RuvA from Helicobacter pylori is a protein that recognizes Holliday junctions and helps drive their branch migration.

Target sequence: MIVGLIGVVEKISALEAHIEVQGVVYGVQVSMRTVALLQVGQKARLKILQVIKEDAHLLYGFLEEGEKILFERLLKINGVGGRIALAILSSFSPNEFENIIATKEVKRLQQVPGIGKKLADKIMVDLIGFFIQDENRPARN

Starting nanobody: QVQLVETGGGLVQPGGSLRLSCTASGFTYSLYVVTWYRQAPGKQRELVAVIAGSDGLTNYTDSVRGRFTISRDNTKNMVYLQMNSLKPEDTAVYYCNVYNSSSWGQGTQVTVSS

Predicted structure:
């Protein structure tokens, strides 16, 4: 099970980073906010969620543990797959997303690509109370 | 469905400048991700610049870093690509895209030649 990658960013694209580790290049699915923080030719330390399907092996990458925790929680919501979860992380930091849930800004969720009213309402209801628990809250800086 | 329109392309001499604009109806750019891509003849479409998230994080491909600037104006619902110190290698059709959309506009042609 791959839980982290530490290597050189060889290439970036909209939702993918290629990380070279000792001659092996891994394709990692990342949010576009993560793409904005990576630089080709620089070392990156990504936290990894490995998802194994019958016909696919996927690596999702995160710069912060709070992003990974939120991504994993979002995947448990019916109608929220990796694409929608990454769209959320591409639009908001974990702190901003926590505030959106706490203040019930459903219309801001609808502005996320792939999220309509029905799904936004479901996400809001499903995540009620999630961020009240200290272990689920994003790290403070 | 988001409809994107790119404008501002043209013919310019090496070292010149252009500002590209990206507009879309029914969408607020300030909260989401906009990416500029370019495609030269016979080449794959490549990422040029990204502005991401409500906090407006930006990044660039190495060949344009320091020369190009992506920005957005929320009051006009516009995203821009300011291109300075243009080189012949920058010749391409430029496209903007909102996060992982399969809908592409017509693009705007940028030609840099003497």
């Amino acid at each position: 099970m791959i839980v982290g990658l530490i290597g050189v960013v060889e290439k970036i694209s909209a939702l993918e980073a290629h990380i070279e580790v000792q001659g092996v290049v891994y394709g990692v699915q990342v949010s576009m906010r993560t793409v904005a923080l990576l630089q080709v030719g620089q070392k990156a330390r990504l936290k990894i969620l490995q998802v194994i399907k019958e016909d696919a092996h996927l690596l999702y990458g995160f710069l912060e543990e709070g992003e990974k925790i939120l991504f994993e929680r979002l995947l448990k919501i019916n109608g929220v797959g990796g694409r929608i979860a990454l769209a959320i992380l591409s639009s908001f930091s974990p702190n901003e997303f926590e505030n959106i849930i706490a203040t019930k800004e459903v219309k801001r969720l609808q502005q996320v690509p792939g999220i309509g009213k029905k799904l936004a309402d479901k996400i809001m209801v499903d995540l009620i109370g999630f961020f009240i628990q200290d272990e689920n809250r994003p790290a403070r800086n | 469905q988001v409809q994107l329109v790119e404008t501002g392309g043209g013919l310019v001499q090496p070292g010149g400048s252009l500002r590209l604009s990206c507009t879309a109806s029914g969408f607020t750019y300030s909260l989401y991700v906009v990416t500029w891509y370019r495609q030269a003849p016979g080449k794959q479409r490549e990422l040029v610049a990204v502005i991401a998230g409500s906090d407006g994080l930006t990044n660039y491909t190495d060949s344009v870093r320091g020369r190009f600037t992506i920005s957005r104006d929320n009051t006009k619902n516009m995203v821009y690509l300011q291109m300075n110190s243009l080189k012949p290698e920058d010749t391409a059709v430029y496209y903007c895209n909102v996060y992982n959309s399969s809908s592409w506009g017509q693009g705007t042609q940028v030609t840099v030649s003497s």

The site was mostly helical, running from target residues Lys11–Leu15 and Met32–Val40 across to Arg83–Glu96 and Arg108–Pro113. Both chains are numbered sequentially, without an antibody numbering scheme. All structures and outcomes here were computed, not measured.

## Design 1: Ser54

S54G was strongly disfavored by the calculation. In CDR2, Ser54 had made a backbone hydrogen bond with target Ser91 and another bond to target Glu96. The variant could not be placed reliably, perhaps because glycine removes the hydroxyl and loosens the loop.

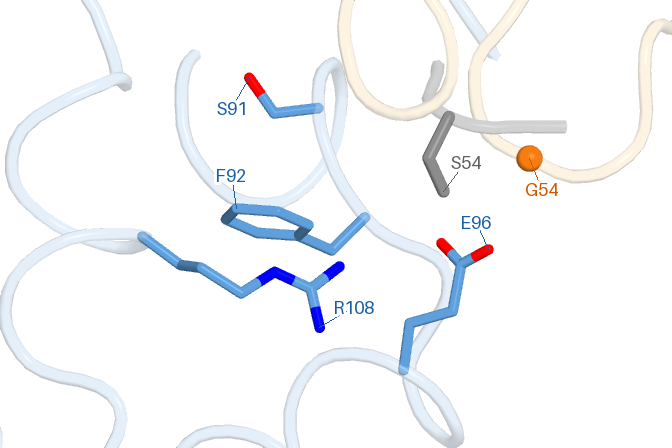
S54G near target Ser91, Phe92 and Glu96, with the old side chain gray, the new one orange and target residues blue. Throughout, dashed lines are the polar contacts of just the one model drawn; some don't hold up in repeat predictions, and the text doesn't count them.

## Design 2: Leu31 and Asp55

L31I with D55S came out far behind in the prediction, with no dependable pose. Leu31 in CDR1 had rested on target Gln111, while Asp55 in CDR2 formed a salt bridge with target Arg33. Losing that charge pair may have outweighed any relief from the repulsion of target Glu96.

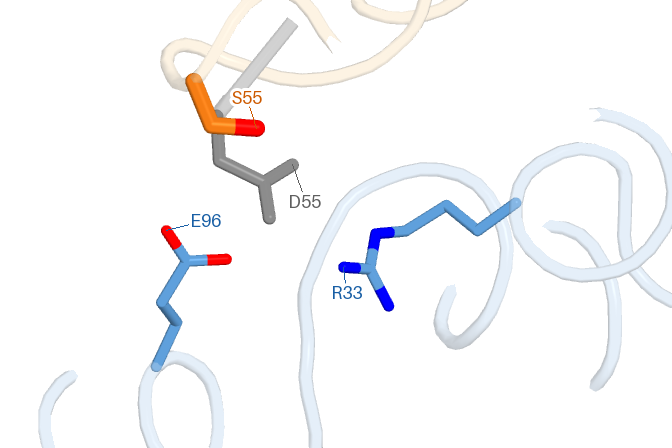
D55S, overlaid on the earlier pose, beside target Arg33 and Glu96.

## Design 3: Tyr32 and Ser54

The pair Y32M and S54K was computed to be unfavorable. Tyr32 in CDR1 had lain against target Gln111 and Pro113, hydrogen bonding to the Gln111 backbone. Methionine lacks both ring and hydroxyl, and lysine may be too long for Ser54's place, but the uncertain pose left the cause open.

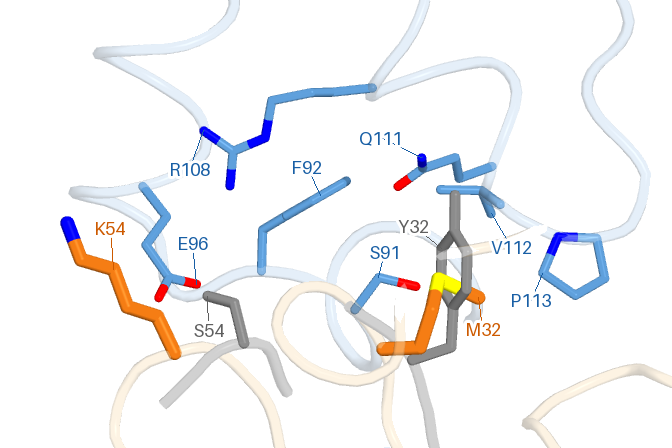
Y32M and S54K among target Ser91, Glu96, Gln111 and Pro113.

## Design 4: Tyr32 and Thr35

Y32R plus T35S was expected to reduce affinity, and the docking was uncertain. Thr35 in CDR1 had only grazed target Met32, so I suspect the replacement of Tyr32, which put a positive charge near target Arg108.

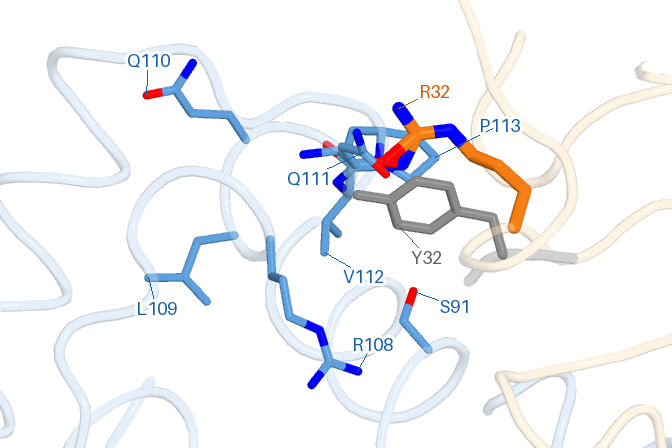
Y32R near target Arg108, Gln111 and Pro113.

## Design 5: Asp55 and Thr58

D55N and T58S together were predicted to be very damaging, leaving no reliable pose. Thr58 in CDR2 had scarcely reached target Ala36. Asparagine keeps aspartate's shape without its charge, again suggesting that the salt bridge to target Arg33 mattered.

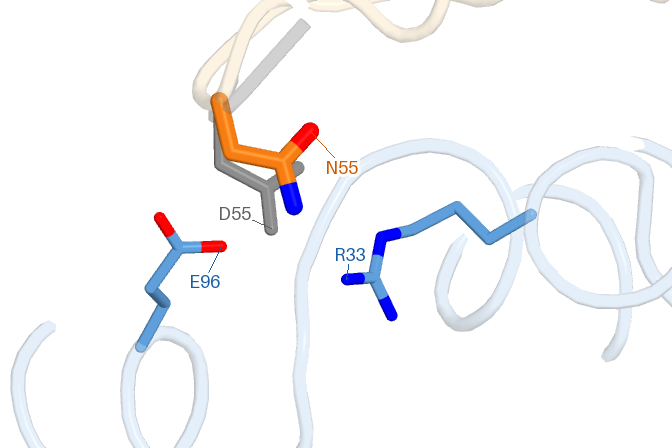
D55N, overlaid on the earlier pose, with target Arg33 and Glu96.

## Design 6: Leu31

L31M came out far ahead in the prediction and became the current lead. Leu31 had touched target Gln111, whereas Met31 held no consistent contact, although binder Tyr32 gained packing on target Phe92. A flexible, unbranched side chain may have let CDR1 settle better, but the contacts hardly explain so large a gain.

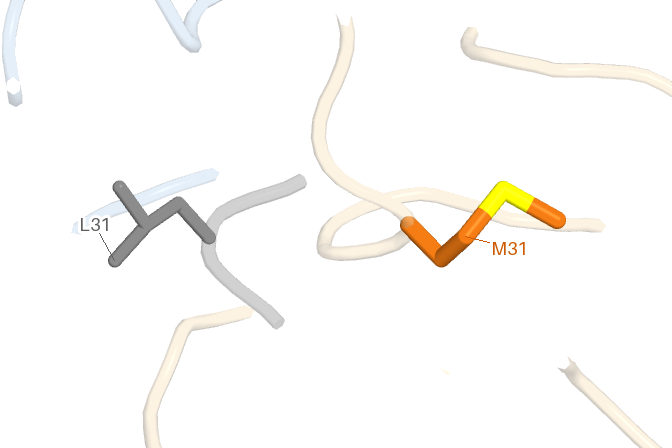
L31M, with the old binder overlaid on the new pose and no target residue near enough to draw.

## Design 7: Val33 and Ala52

The calculation strongly disfavored V33L with A52I. Val33 in CDR1 had packed against target Met32 and Ser90, and Ala52 in CDR2 against target Met32 and Arg33. Enlarging two side chains around the same methionine may have crowded it, and no convincing pose emerged.

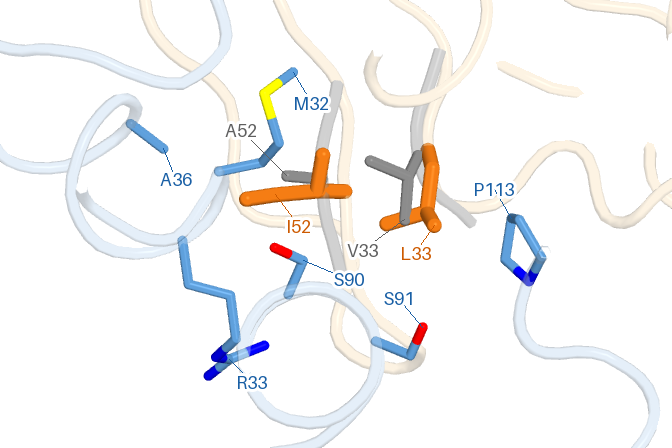
A52I and V33L around target Met32, Arg33 and Ser90.

## Design 8: Ser30 and Gly53

S30W combined with G53D was expected to reduce affinity sharply, and its placement was unreliable. Ser30 in CDR1 had touched target Gln111, and Gly53 in CDR2 had made a backbone hydrogen bond with target Ser90. So close an approach probably leaves little room for a side chain, though the bulky tryptophan could also be responsible.

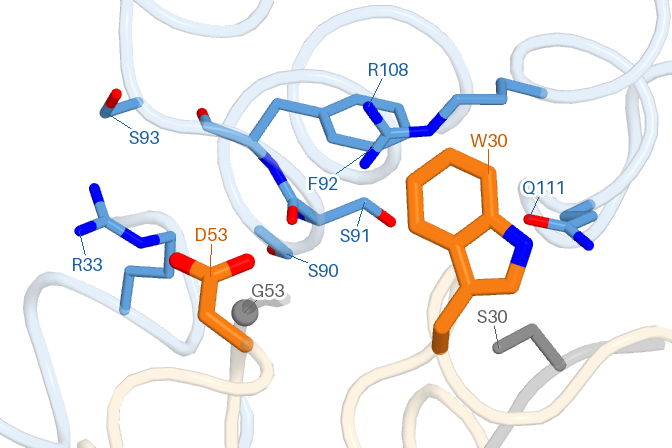
G53D and S30W, overlaid on the earlier pose, near target Ser90, Ser91 and Gln111.

## Design 9: Ser30 and Tyr32

S30F and Y32R fell far behind the current lead in the prediction, without a settled pose. Tyr32 had been packing on target Ser91 and Phe92 and hydrogen bonding to Gln111. Either losing that ring or adding one at Ser30 could have disturbed this edge.

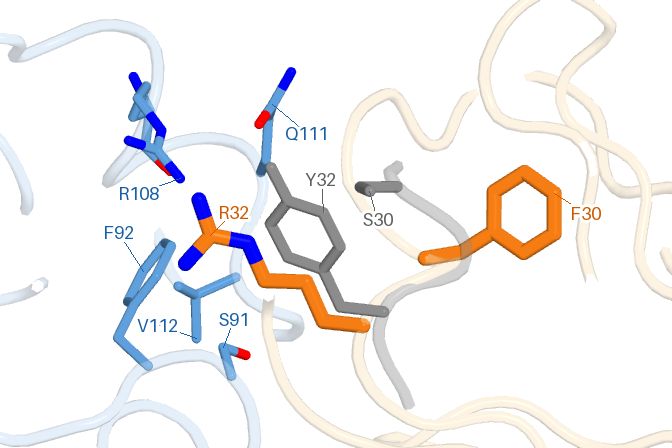
Y32R and S30F, overlaid on the earlier pose, beside target Phe92, Arg108 and Gln111.

## Design 10: Val33 and Tyr99

V33L with Y99F was predicted to be advantageous, and both were carried forward. Leu33 kept valine's contacts with target Met32 and Ser90 and also reached Pro113. In CDR3, Phe99 gave up the tyrosine hydroxyl's bonds to the target backbone and the Ser90 contact, yet stayed against target Leu15, Met32, Arg83, Leu86, Ala87 and Pro113. This largely nonpolar pocket apparently did not need the hydroxyl, though neither replacement was tested alone.

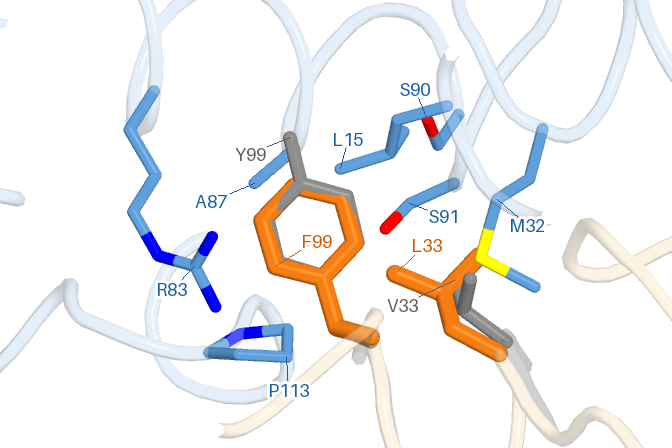
Y99F and V33L against target Leu15, Met32, Ala87 and Pro113.

## Design 11: Ala52 and Asn100

A52I paired with N100L was computed to be highly unfavorable and gave no trustworthy pose. Asn100 in CDR3 had lain on target Ala14 and Leu15. Both designs containing Ile52 had now fared badly, suggesting that the space beside target Met32 and Arg33 suited a small residue.

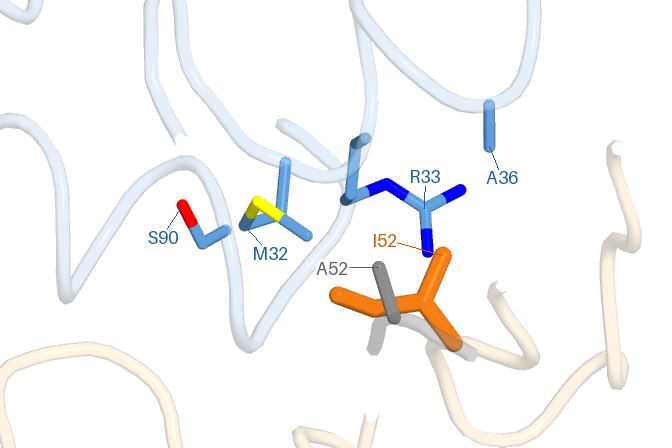
A52I beside target Met32, Arg33 and Ala36.

## Design 12: Tyr29 and Tyr32

Y29I with Y32K was predicted to be severely damaging. In CDR1, Tyr29 had covered target Gln111 and Pro113, while Tyr32 contacted Phe92 and Gln111. The pose became uncertain, as with every replacement of Tyr32, and lysine near target Arg108 may have added repulsion.

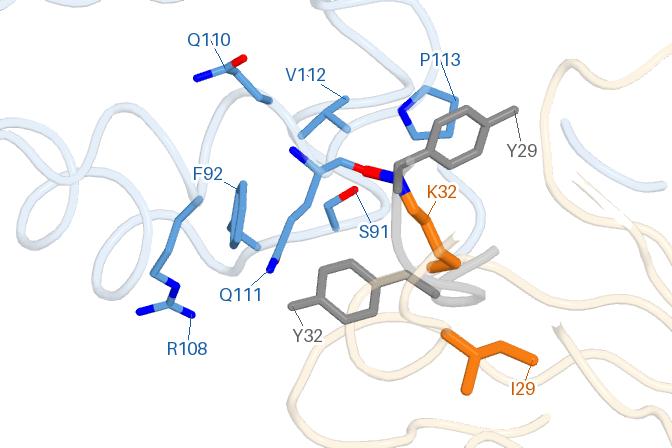
Y32K and Y29I near target Phe92, Arg108, Gln111 and Pro113.

## Design 13: Val50 and Ser101

V50P plus S101K came out behind in the prediction. Val50 in CDR2 had packed on target Ala36, whereas proline, which can distort a strand, merely brushed target Met32 and Val35. In CDR3, Ser101 had grazed target Arg83, but lysine found no steady partner, and neighboring Asn100 lost target Ala14 and Leu15.

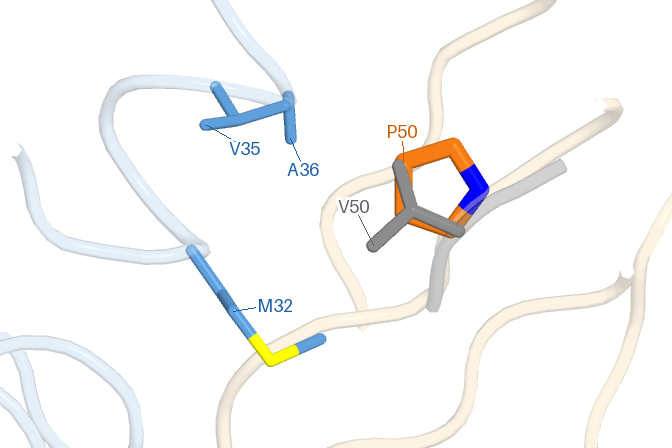
V50P near target Met32, Val35 and Ala36.

## Design 14: Tyr29 and Val34

The calculation favored Y29E with V34A, making this the current lead. Glu29 only skimmed target Gln111, giving up tyrosine's packing there and on Pro113, while Ala34, like valine, hardly met target Met32. In the framework, Tyr37 gained a hydrogen bond to the target Ala14 backbone, and Leu47 reached target Ile12. The benefit may therefore have come from a shift in how the nanobody sat.

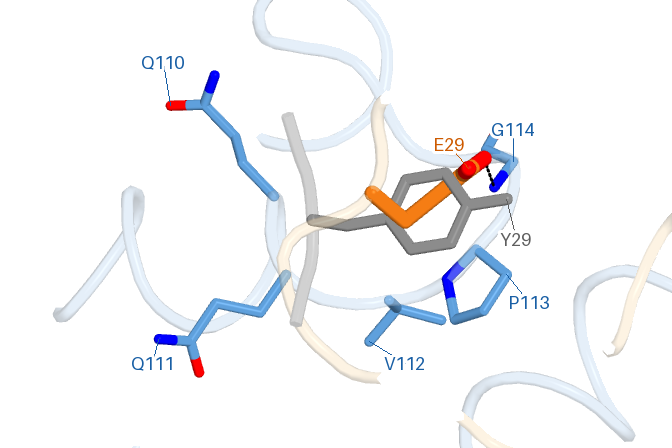
Y29E near target Gln111 and Pro113.

## Design 15: Asn59 and Phe99

N59M and F99I were expected to weaken binding greatly, and the model found no secure pose. Asn59 in CDR2 had hydrogen bonded to the backbone of target Val35 and Leu38, which methionine's side chain cannot mimic. Isoleucine probably also filled Phe99's pocket less well.

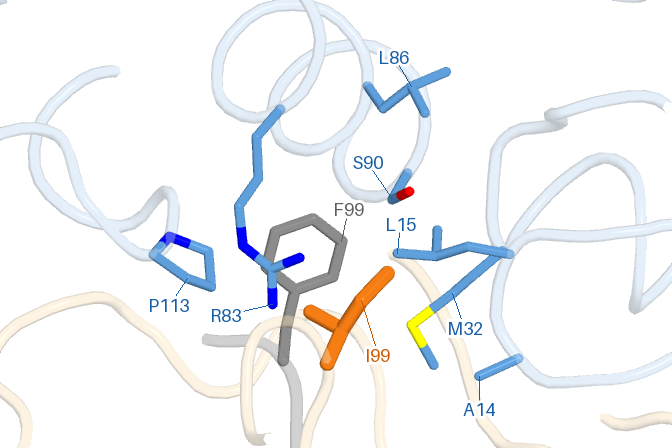
F99I, overlaid on the earlier pose, among target Leu15, Met32, Leu86 and Pro113.

## Design 16: Ile51

I51M was disfavored by the calculation. Both side chains at this CDR2 position made only glancing contact with target Met32, so the interface did not explain the loss. Isoleucine may have supported the loop better.

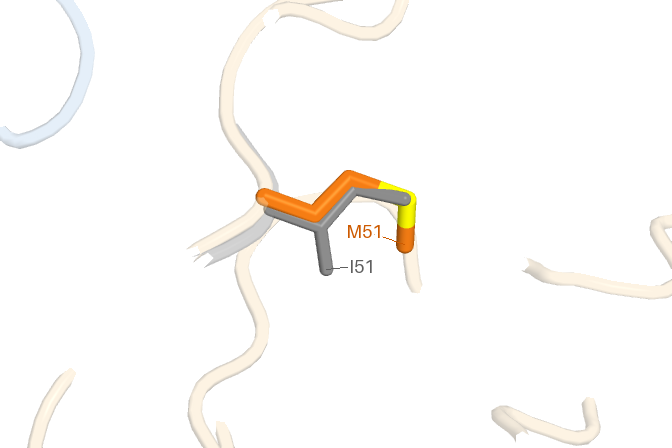
I51M, with no target residue near enough to draw.

## Design 17: Leu33 and Phe99

L33Y with F99Y was predicted to be tolerated, about level with the current lead, which was retained. Tyr33 kept target Met32 and Ser90 but traded Pro113 for Ala87. Tyr99 left most of the pocket, keeping target Pro113 and bonding to the Gln111 backbone. Binder Tyr32 gained target Ser91, Phe92 and Arg108, perhaps offsetting losses that included binder Thr35 on target Ala14.

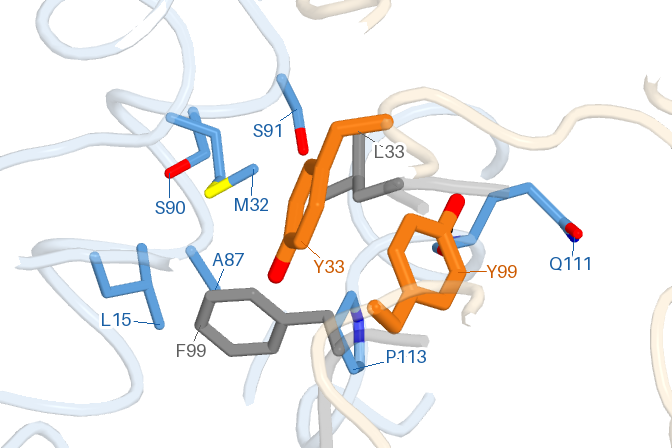
F99Y and L33Y near target Met32, Ala87, Gln111 and Pro113.

## Design 18: Met31 and Leu33

M31L with L33I was computed to be strongly unfavorable. Met31 had by now settled against target Ser91, Phe92 and Gln111, whereas leucine made no lasting contact. Ile33 kept target Met32 and Ser90 but missed Pro113, and binder Phe99 lost target Met32. New contacts from binder Ser30 and Tyr32 apparently did not compensate, consistent with the earlier preference for Met31.

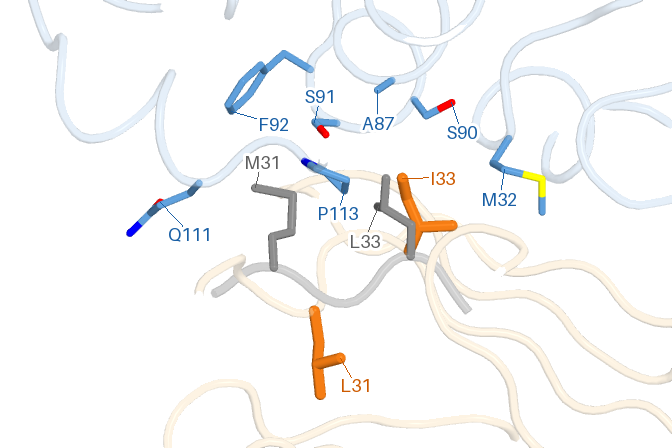
L33I and M31L near target Met32, Phe92, Gln111 and Pro113.

## What the predictions favor

Design 14 was the best overall, carrying Y29E, L31M, V33L, V34A and Y99F. It came out far ahead of the start in the prediction, with a confidently modelled interface.

Final sequence: QVQLVETGGGLVQPGGSLRLSCTASGFTESMYLATWYRQAPGKQRELVAVIAGSDGLTNYTDSVRGRFTISRDNTKNMVYLQMNSLKPEDTAVYYCNVFNSSSWGQGTQVTVSS

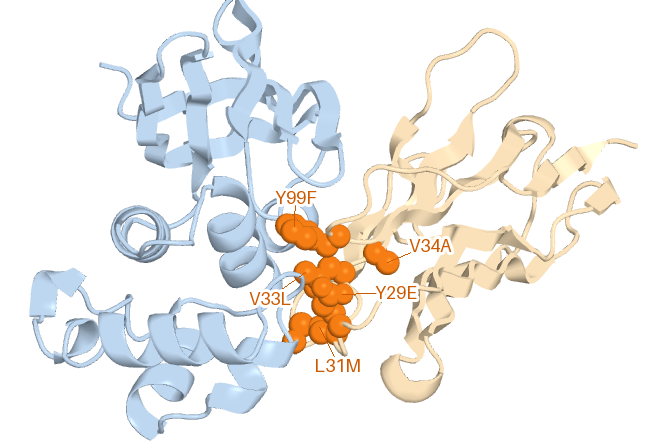
The final complex, with the target pale blue, the binder pale orange and side chains that differ from the start as orange spheres.

The predictions favored a nonpolar center, with an aromatic ring at binder position 99 among target Leu15, Met32, Leu86 and Ala87, and Leu33 spanning target Met32 and Pro113. Flexible Met31 beside target Phe92 had the clearest individual support.

CDR2 supplied the polar anchors: Gly53 and Ser54 against the target Ser90–Ser91 backbone, Ser54 to target Glu96, negative Asp55 to target Arg33, and Asn59 to the backbone of target Val35 and Leu38. Framework Tyr37 and Leu47 extended the interface onto target Ile12–Ala14.

The calculations argued against bulk at binder positions 30, 52 and 53, proline at 50, methionine at 51, and neutralizing Asp55. They also favored keeping Tyr32, although it was not among the final contacts. Most of these cautions came from paired replacements, so the role of each remains an inference.